A phenylalanine side by side with a tyrosine on one helix gave this target its most distinctive feature: a greasy, aromatic patch for a binder to cover. The target was a bacterial protein containing an Immunity MXAN-0049 domain. Every structure and outcome here was predicted by a computational model; none has been tested by experiment.

Target sequence: MYYQLSEFYKRDVSFVFNEETNGLDYFGLMNGDKVNYEKVIYYDVDKLDKYINDYDILPTMGAPLVSEKFKNTFNHLLREKIDFFEVEIKDEKGNINKDFYCFNIINSISCMDNEKYIVEKTRYETISIKELYIEPNSLKEYSIVRMEEHKSYIIVSEEFKKRCKEAKLKGIEFIEEGHSIYTNL

Starting binder: SNEKLVNYIKLLAEAYEKKPSDALYKEILKKFAELKKRGYNDEQLETIVEIIKEIMEKYKRKR

This is the structural model for those sequences.
């Protein structure tokens, strides 16, 4: 059984990659390219609150931000297929959070069931997958991948889900294949 | 590439509709300005121009 990994952060804010400070564009992290960061990656947000550290994953438009607990739970994954980068999040008042890592999944696998899916085009000309089905055994030995057909979709194994539950990681939701996919705000 | 930048602006606009924020708004305006500097005209960007105008109206009413 495979699942779509969904972030469940309950604040009306977005974490925006600061290209000017970072010296690189965001496209590599959106596509799961191998990027070589040796220094801290900076993100902007409207407001940090004191409850942000109750979450182990934060949404971005590309590679999600994850807690140290998340990173330590999955440090046995093949390093050549995932990367973690140190992050600094800064809000409009100058408050700083350094407790998260940028989690880049480099491995993209063709895993969408081409005979069973329902997609729509949004008014922004972006793709919205309404019902997603995954080819059986398509992830092989991997526990977490990007979907090659739509690289913003993160597909995880039952083993990955089980480890998240055992570690009590917060802010993660697992959407079963064949169910309607909704983005939580 | 220019195609990547156009697609990113569309994704930013979609995110702004779901969760309006100053950080997203600033990024949208910055990326649109970058696209215009690359020599695109409004006819080539018709869909994006309409989307950006809607976002700017929403931002002004909120502020």
């Amino acid at each position: 059984m495979y699942y779509q990994l969904s972030e469940f952060y309950k604040r009306d804010v977005s974490f925006v990659f600061n290209e000017e400070t970072n010296g690189l564009d965001y496209f590599g992290l959106m596509n799961g390219d191998k990027v070589n960061y040796e220094k801290v990656i900076y993100y902007d947000v409207d407001k940090l609150d004191k409850y942000i550290n109750d979450y182990d994953i934060l949404p971005t438009m590309g590679a999600p931000l994850v807690s140290e607990k998340f990173k330590n739970t999955f440090n046995h994954l093949l390093r050549e297929k995932i990367d973690f980068f140190e992050v600094e999040i800064k809000d409009e008042k100058g408050n700083i959070n350094k407790d998260f890592y940028c989690f880049n999944i480099i491995n993209s696998i063709s895993c969408m069931d081409n005979e069973k899916y329902i997609v729509e085009k949004t008014r922004y000309e972006t793709i919205s997958i309404k019902e997603l089905y995954i080819e059986p055994n398509s992830l092989k030995e991997y526990s977490i991948v990007r979907m090659e057909e739509h690289k913003s979709y993160i597909i995880v194994s039952e083993e990955f889900k089980k480890r998240c539950k055992e570690a009590k990681l917060k802010g993660i939701e697992f959407i079963e294949e064949g169910h309607s996919i909704y983005t939580n705000l | 590439s220019n195609e990547k930048l156009v697609n990113y602006i569309k994704l930013l606009a979609e995110a702004y509709e779901k969760k309006p924020s100053d950080a997203l708004y600033k990024e949208i305006l910055k990326k649109f300005a970058e696209l215009k500097k690359r020599g695109y005209n409004d006819e080539q960007l018709e869909t994006i121009v309409e989307i950006i105008k809607e976002i700017m109206e929403k931002y002004k009413r909120k502020r």

The pair was Tyr26 and Phe27, with the target's Met30 and Met61 close by. The starting binder, a three-helix miniprotein, set Tyr8 of its first helix against all four. Farther along, helix 1 met the target's Tyr124, while helix 2 ran beside Val16, Asp46 and the acidic Glu19 and Glu20.

Round one combined Lys4→Glu and Glu14→Leu on helix 1 with Gln44→Glu and Met56→Glu on helix 3. With these replacements, the complex was predicted to form more readily, and all four were carried forward. Lys4 had lain against the target's Phe27; Glu4 stayed there and added a hydrogen bond to Asn31. Glu14 had touched Tyr124 and hydrogen-bonded to Thr126, whereas Leu14 rested on Thr122 and Tyr124. A nonpolar side chain probably suited Tyr124's ring better. Positions 44 and 56 touched nothing steadily, and the gain could not be divided among the four.

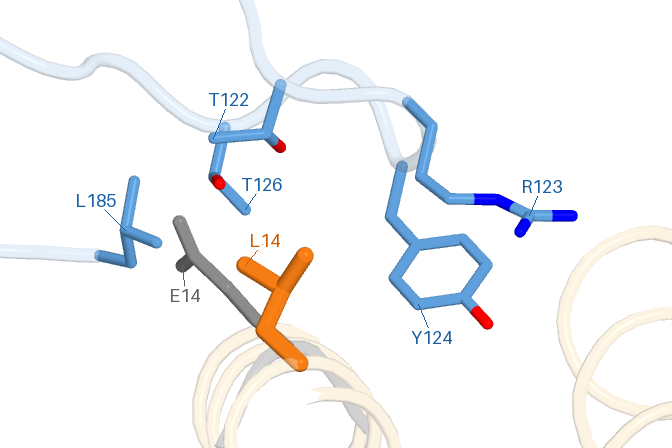
Glu14→Leu in the binder, old side chain gray and new one orange, near the target's Thr122, Arg123, Tyr124, Thr126 and Leu185 in blue. Throughout, dashed lines are the polar contacts of just the one model drawn; some don't hold up in repeat predictions, and the text doesn't count them.

Round two brought Ser21→Pro, in the loop before helix 2, together with Ile51→Leu and Glu54→Ile on helix 3. This variant was predicted to bind far less tightly than the best design so far, so it was set aside. Ile51 had leaned on the target's Tyr124, and Glu54 had formed a salt bridge with Arg123. The model could not place the new binder reliably, so no new contacts could be read. One plausible factor was that Ile54 offered Arg123 neither charge nor polarity.

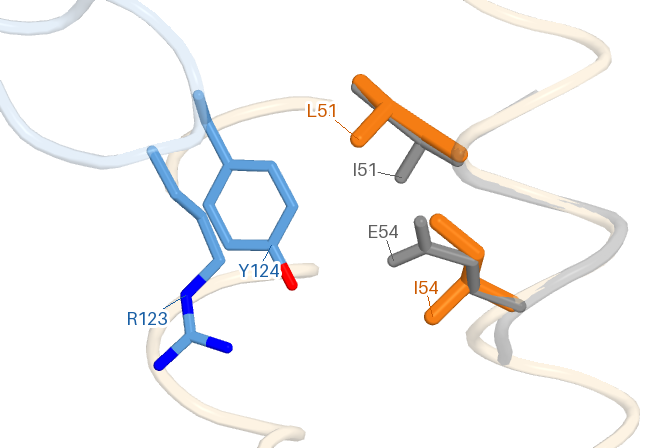
Glu54→Ile and Ile51→Leu in the binder, beside the target's Arg123 and Tyr124.

Round three tried Tyr8→His and Lys10→Arg on helix 1 with Leu24→Phe on helix 2. Together they made predicted binding much weaker, and the best design so far stood. Tyr8 had covered Tyr26, Phe27, Met30 and Met61 of the target; His8 kept only Phe27. Arg10 lost the contacts Lys10 had made with Tyr124 and Thr126, and Phe24 left Ser14 and Val16 for Met61. The whole binder had moved, which blurs the blame, but the smaller, more polar histidine probably suited the greasy patch less well.

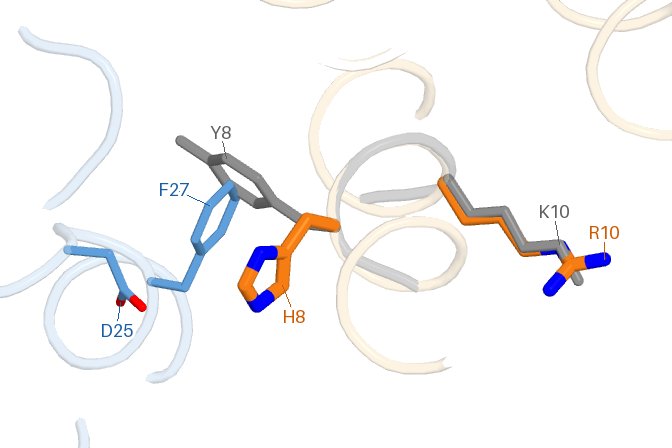
Tyr8→His and Lys10→Arg, with the old binder laid onto the new pose, near the target's Asp25 and Phe27.

Round four joined Lys10→Val and Leu14→Met on helix 1 to Ala23→Asp near the start of helix 2. The complex was predicted to form less readily, and nothing was kept. The pose changed again. Val10 only grazed the target's Thr126, and Met14 turned to Thr126 and His150. Ala23 had sat against Val16 and Val45, its backbone hydrogen-bonded to Asp46; Asp23 instead hydrogen-bonded to the backbone of Ser14. A charged side chain was probably a poor match for the two valines.

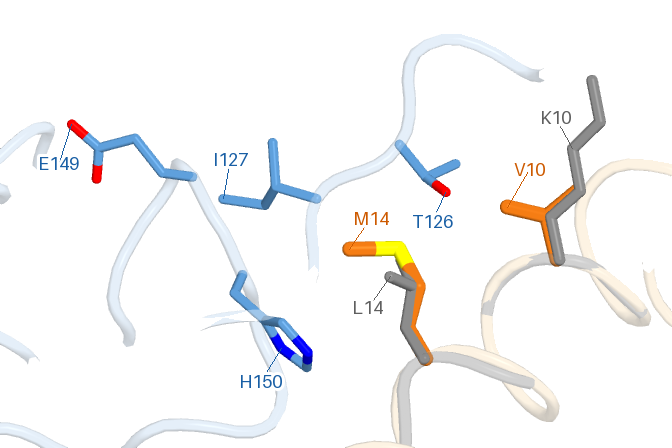
Leu14→Met and Lys10→Val, with the old binder laid onto the new pose, near the target's Thr126, Ile127, Glu149 and His150.

Round five held Leu14→Glu on helix 1, with Asp22→Asn and Phe32→Tyr on helix 2. The variant was predicted to bind less tightly than the best design so far and was dropped. Glu14 still touched the target's Thr122 and Tyr124 and regained a hydrogen bond to Thr126. Asn22 kept its backbone hydrogen bond to Asp46 and added one to Glu92; position 32 made no steady contact. Elsewhere, Lys30 lost its salt bridge with Glu20. Putting a charge back against Tyr124 may have cost more than the new hydrogen bonds returned.

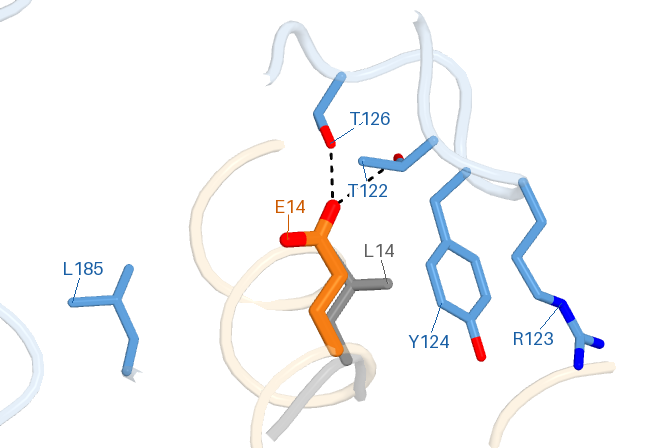
Leu14→Glu in the binder, near the target's Thr122, Arg123, Tyr124, Thr126 and Leu185.

Round six made four replacements: Leu12→Ile and Ala13→Gly on helix 1, Asp22→Tyr on helix 2 and Ile51→Leu on helix 3. Predicted binding became much weaker, and the design was not adopted. The binder shifted, and Glu4 and Leu5 both let go of the target's Phe27. Ile12 still met Met61, but Gly13 and Leu51 had only slight contact with Tyr124, and the backbone hydrogen bond at position 22 moved from Asp46 to Asp12. Glycine, lacking a side chain, probably gave Tyr124 too little to rest on.

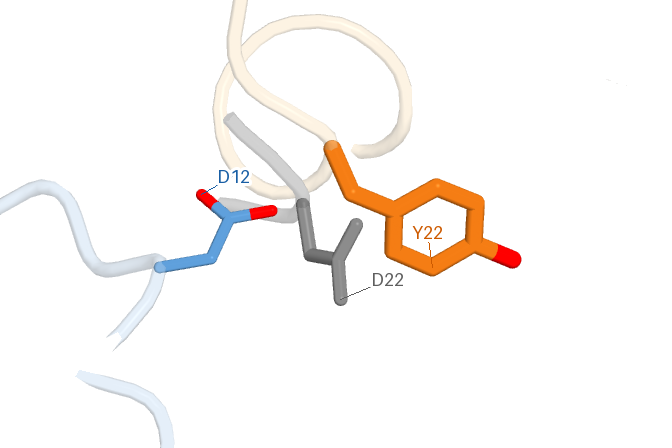
Asp22→Tyr, with the old binder laid onto the new pose, near the target's Asp12.

Round seven placed Tyr8→Arg and Leu11→Phe on helix 1 and Lys30→Phe on helix 2. The complex was predicted to form far less readily, and the best design so far remained. Tyr8 had covered the aromatic patch, Leu11 had lightly touched the target's Met30 and Met61, and Lys30 had paired with Glu20. No dependable arrangement emerged afterward. A positive charge at position 8 probably fitted poorly among Phe27, Met30 and Met61, though the other two replacements may have contributed.

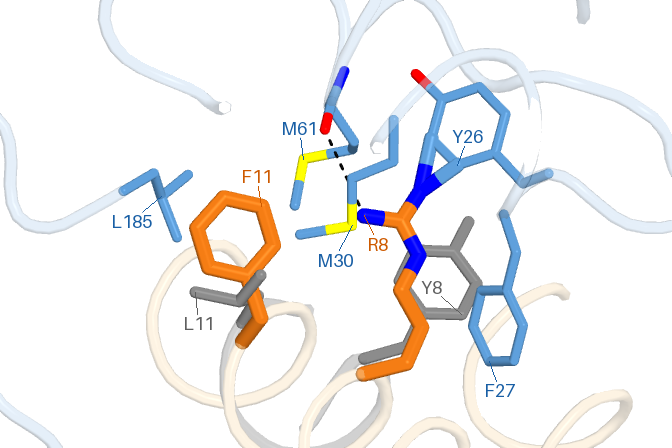
Tyr8→Arg and Leu11→Phe in the binder, near the target's Tyr26, Phe27, Met30, Met61 and Leu185.

Round eight took Ala15→Thr on helix 1 with Ala23→Val and Lys26→Arg on helix 2. This variant was predicted to bind more tightly than the best design so far, and it took that place. Thr15 made fuller contact with the target's Met61. Val23 kept Val16, Val45 and the backbone hydrogen bond to Asp46, while also reaching Asp44 and Glu92. Lys26 had no steady partner, but Arg26 formed a salt bridge with Glu92. The larger nonpolar side chain at 23 probably filled its site better, although the three effects were not separated.

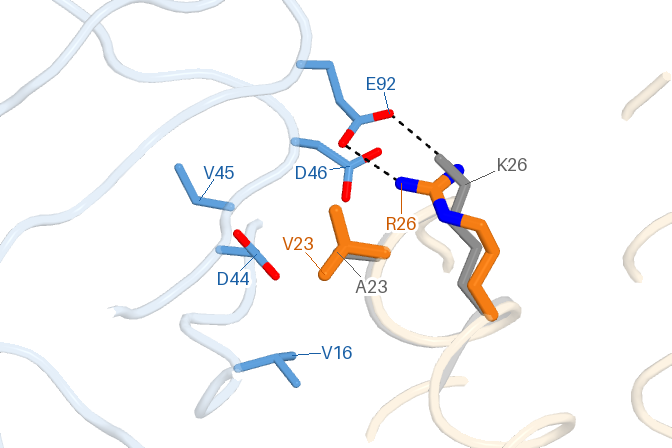
Ala23→Val and Lys26→Arg in the binder, near the target's Val16, Asp44, Val45, Asp46 and Glu92.

Round nine put four replacements on helix 1: Leu5→Ile, Lys10→Arg, Leu12→Ile and Ala13→Gly. They made predicted binding weaker, and none was carried forward. Ile5 held on to the target's Phe27, and Arg10 kept Tyr124 and Thr126 while gaining a salt bridge with Glu125. Ile12, however, made only light contact with Met61, as Gly13 did with Tyr124. The lost nonpolar contact probably outweighed the added charge pair.

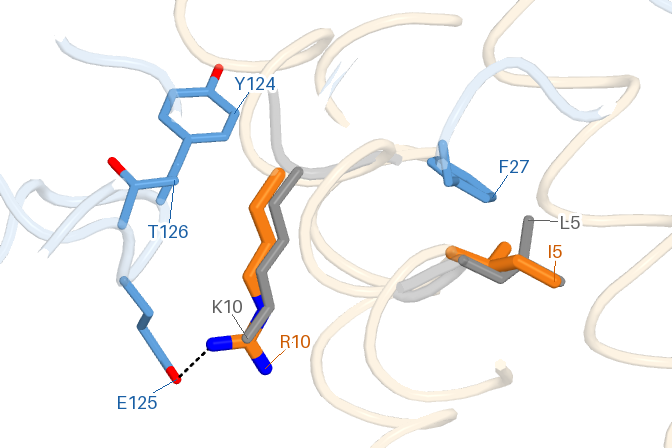
Lys10→Arg and Leu5→Ile in the binder, near the target's Phe27, Tyr124, Glu125 and Thr126.

Round ten included Asp22→Asn and Glu27→Thr on helix 2 and Glu43→Lys on helix 3. The complex was predicted to form about as readily as before, so the best design so far was left unchanged. Asn22 kept the backbone hydrogen bond to the target's Asp46 and removed a neighboring like charge. Thr27 still touched Val16 and no longer set a negative charge near Glu19. Position 43 had no steady contact. Relieving the repulsion brought no clear benefit, perhaps because Ser21 also lost its hydrogen bond to Asp46.

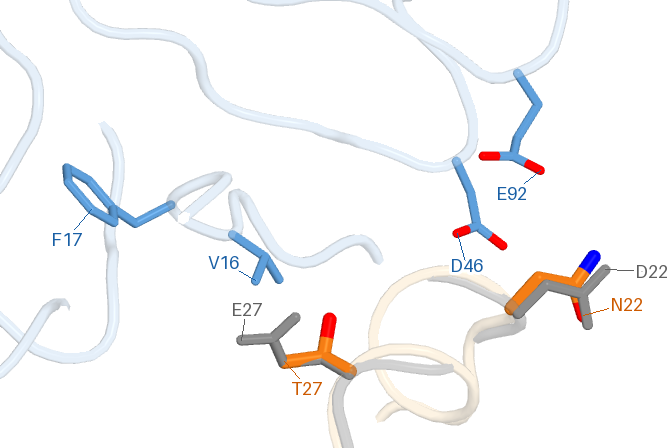
Asp22→Asn and Glu27→Thr in the binder, near the target's Val16, Phe17, Asp46 and Glu92.

Round eleven paired Ala13→Met and Thr15→Ala on helix 1 with Lys30→Arg on helix 2. The variant was predicted to bind less tightly than the best design so far and was rejected. Met13 still lay against the target's Tyr124, but Ala15 only skimmed Met61, and Arg30 did not keep the salt bridge with Glu20. The smaller alanine probably left Met61 less well covered, though the bulk added at 13 could also have mattered.

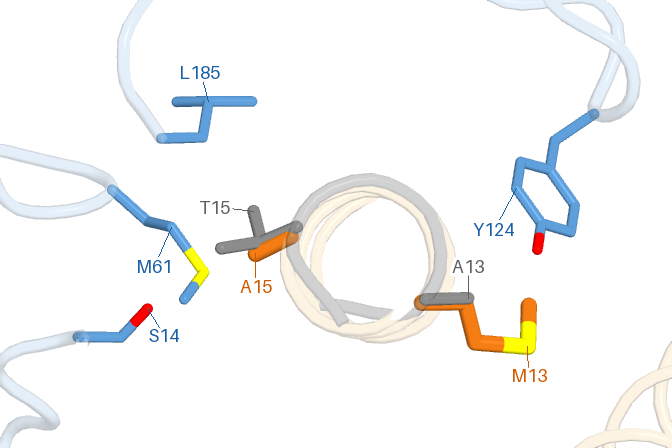
Thr15→Ala and Ala13→Met in the binder, near the target's Ser14, Met61, Tyr124 and Leu185.

Round twelve changed Lys10→Ala, Leu11→Gln and Leu14→Met on helix 1 and Asp42→Ser on helix 3. Predicted binding was weaker, and the best design so far was retained. Ala10 hardly reached the target's Tyr124 and Thr126, probably because its side chain is so short. Gln11 touched Met61 and Leu185; Met14 kept Tyr124 but exchanged Thr122 for Leu185. Position 42 had no steady contact in either design.

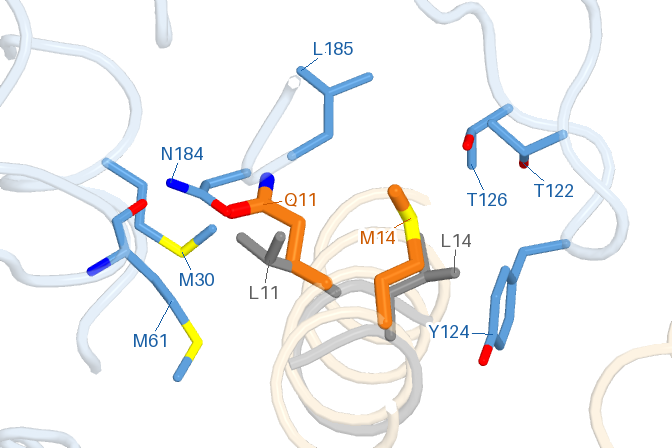
Leu14→Met and Leu11→Gln in the binder, near the target's Met30, Met61, Thr122, Tyr124, Thr126, Asn184 and Leu185.

Round thirteen tested Asp22→Asn and Lys30→Arg on helix 2 with Ile52→Ala on helix 3. The complex was predicted to form about as readily, and no replacement was adopted. Asn22 again kept its backbone hydrogen bond to the target's Asp46. Arg30 again lost the salt bridge with Glu20, and Glu17 lost its hydrogen bond to Tyr124, yet the prediction held. Position 52 made no steady contact. The bridge from Lys30 therefore seemed to add little.

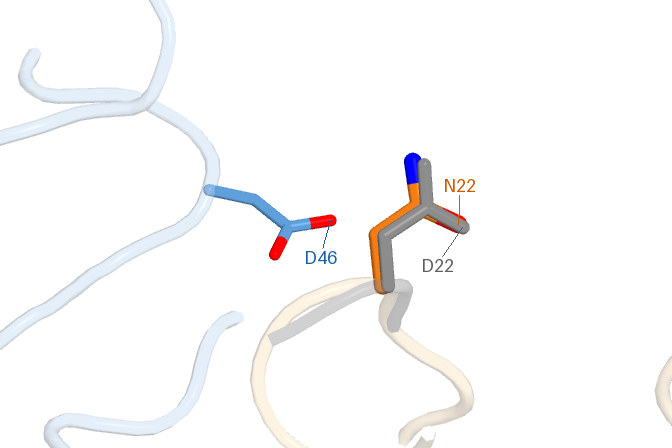
Asp22→Asn in the binder, near the target's Asp46.

Round fourteen contained Leu11→Phe on helix 1 and Val23→Trp, Lys30→Asn and Lys31→Arg on helix 2. This variant was predicted to bind far less tightly than the best design so far and went no further. Val23 had nestled among the target's Val16, Val45 and Asp46, and Lys31 had paired with Glu19. The model gave no trustworthy placement for the new version. Tryptophan was probably too bulky for the space valine had filled, but Phe11 could not be cleared of blame.

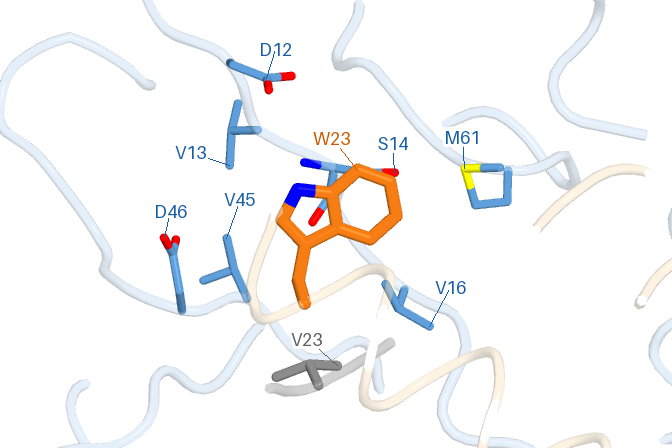
Val23→Trp in the binder, near the target's Asp12, Val13, Ser14, Val16, Val45, Asp46 and Met61.

Round fifteen consisted of Ser1→Gln at the start of the chain, Glu34→Lys on helix 2 and Glu54→Gln on helix 3. Predicted binding was no different, and the best design so far was kept. Lys34 turned a like-charge approach to the target's Glu19 into a salt bridge, while Gln54 gave up the one with Arg123 and scarcely touched it. Gln1 lost a faint contact with Phe27. The charge gained and the charge lost may have roughly balanced.

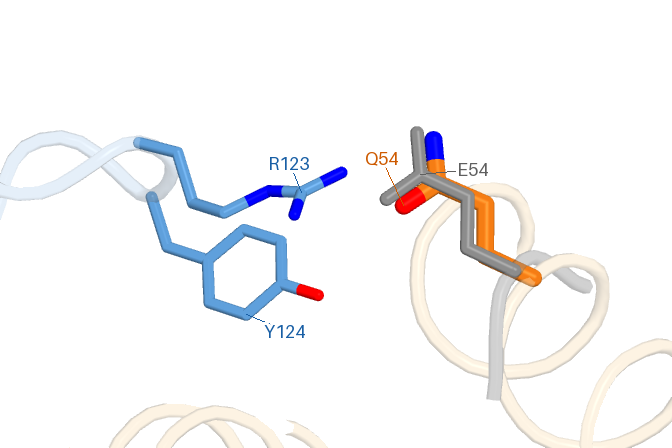
Glu54→Gln in the binder, near the target's Arg123 and Tyr124.

The best design overall was the one from round eight, predicted to bind far more strongly than the starting binder.

Final binder: SNEELVNYIKLLALTYEKKPSDVLYREILKKFAELKKRGYNDEELETIVEIIKEIEEKYKRKR

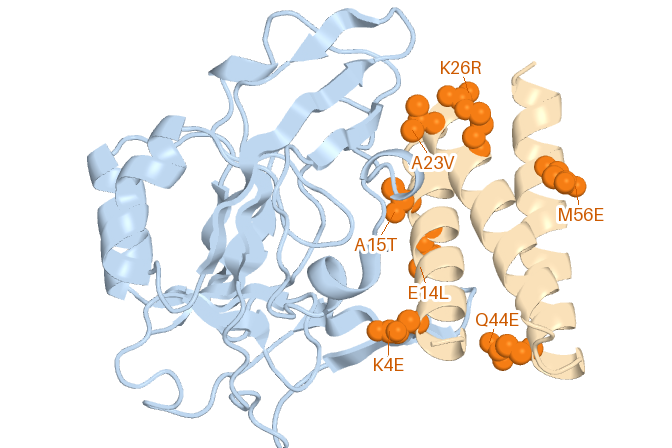
The whole final complex, target pale blue and binder pale orange, with side chains that differ from the start shown as orange spheres.

Taken together, the predictions favored a binder whose first helix brings nonpolar and aromatic side chains to the target. Position 8 carried the patch of Tyr26, Phe27, Met30 and Met61 and favored tyrosine; the designs with histidine or arginine there fared much worse. Leucine at 14 looked best against Tyr124, with glutamate and methionine both appearing in weaker designs. Alanine at 13 and threonine at 15 belonged to the best design, and glycine at 13 is worth avoiding. Lysine at 10 should probably stay, since valine, alanine and arginine all came with losses, though never alone.

On helix 2, position 23 favored a modest nonpolar side chain, valine, beside Val16 and Val45; aspartate and tryptophan there accompanied losses. Arginine at 26 may help by pairing with Glu92. Asparagine at 22 looked tolerable, as did some changes at the rim, where single salt bridges seemed to matter less than the greasy center. Because replacements always came in groups, each of these preferences remains a predicted tendency.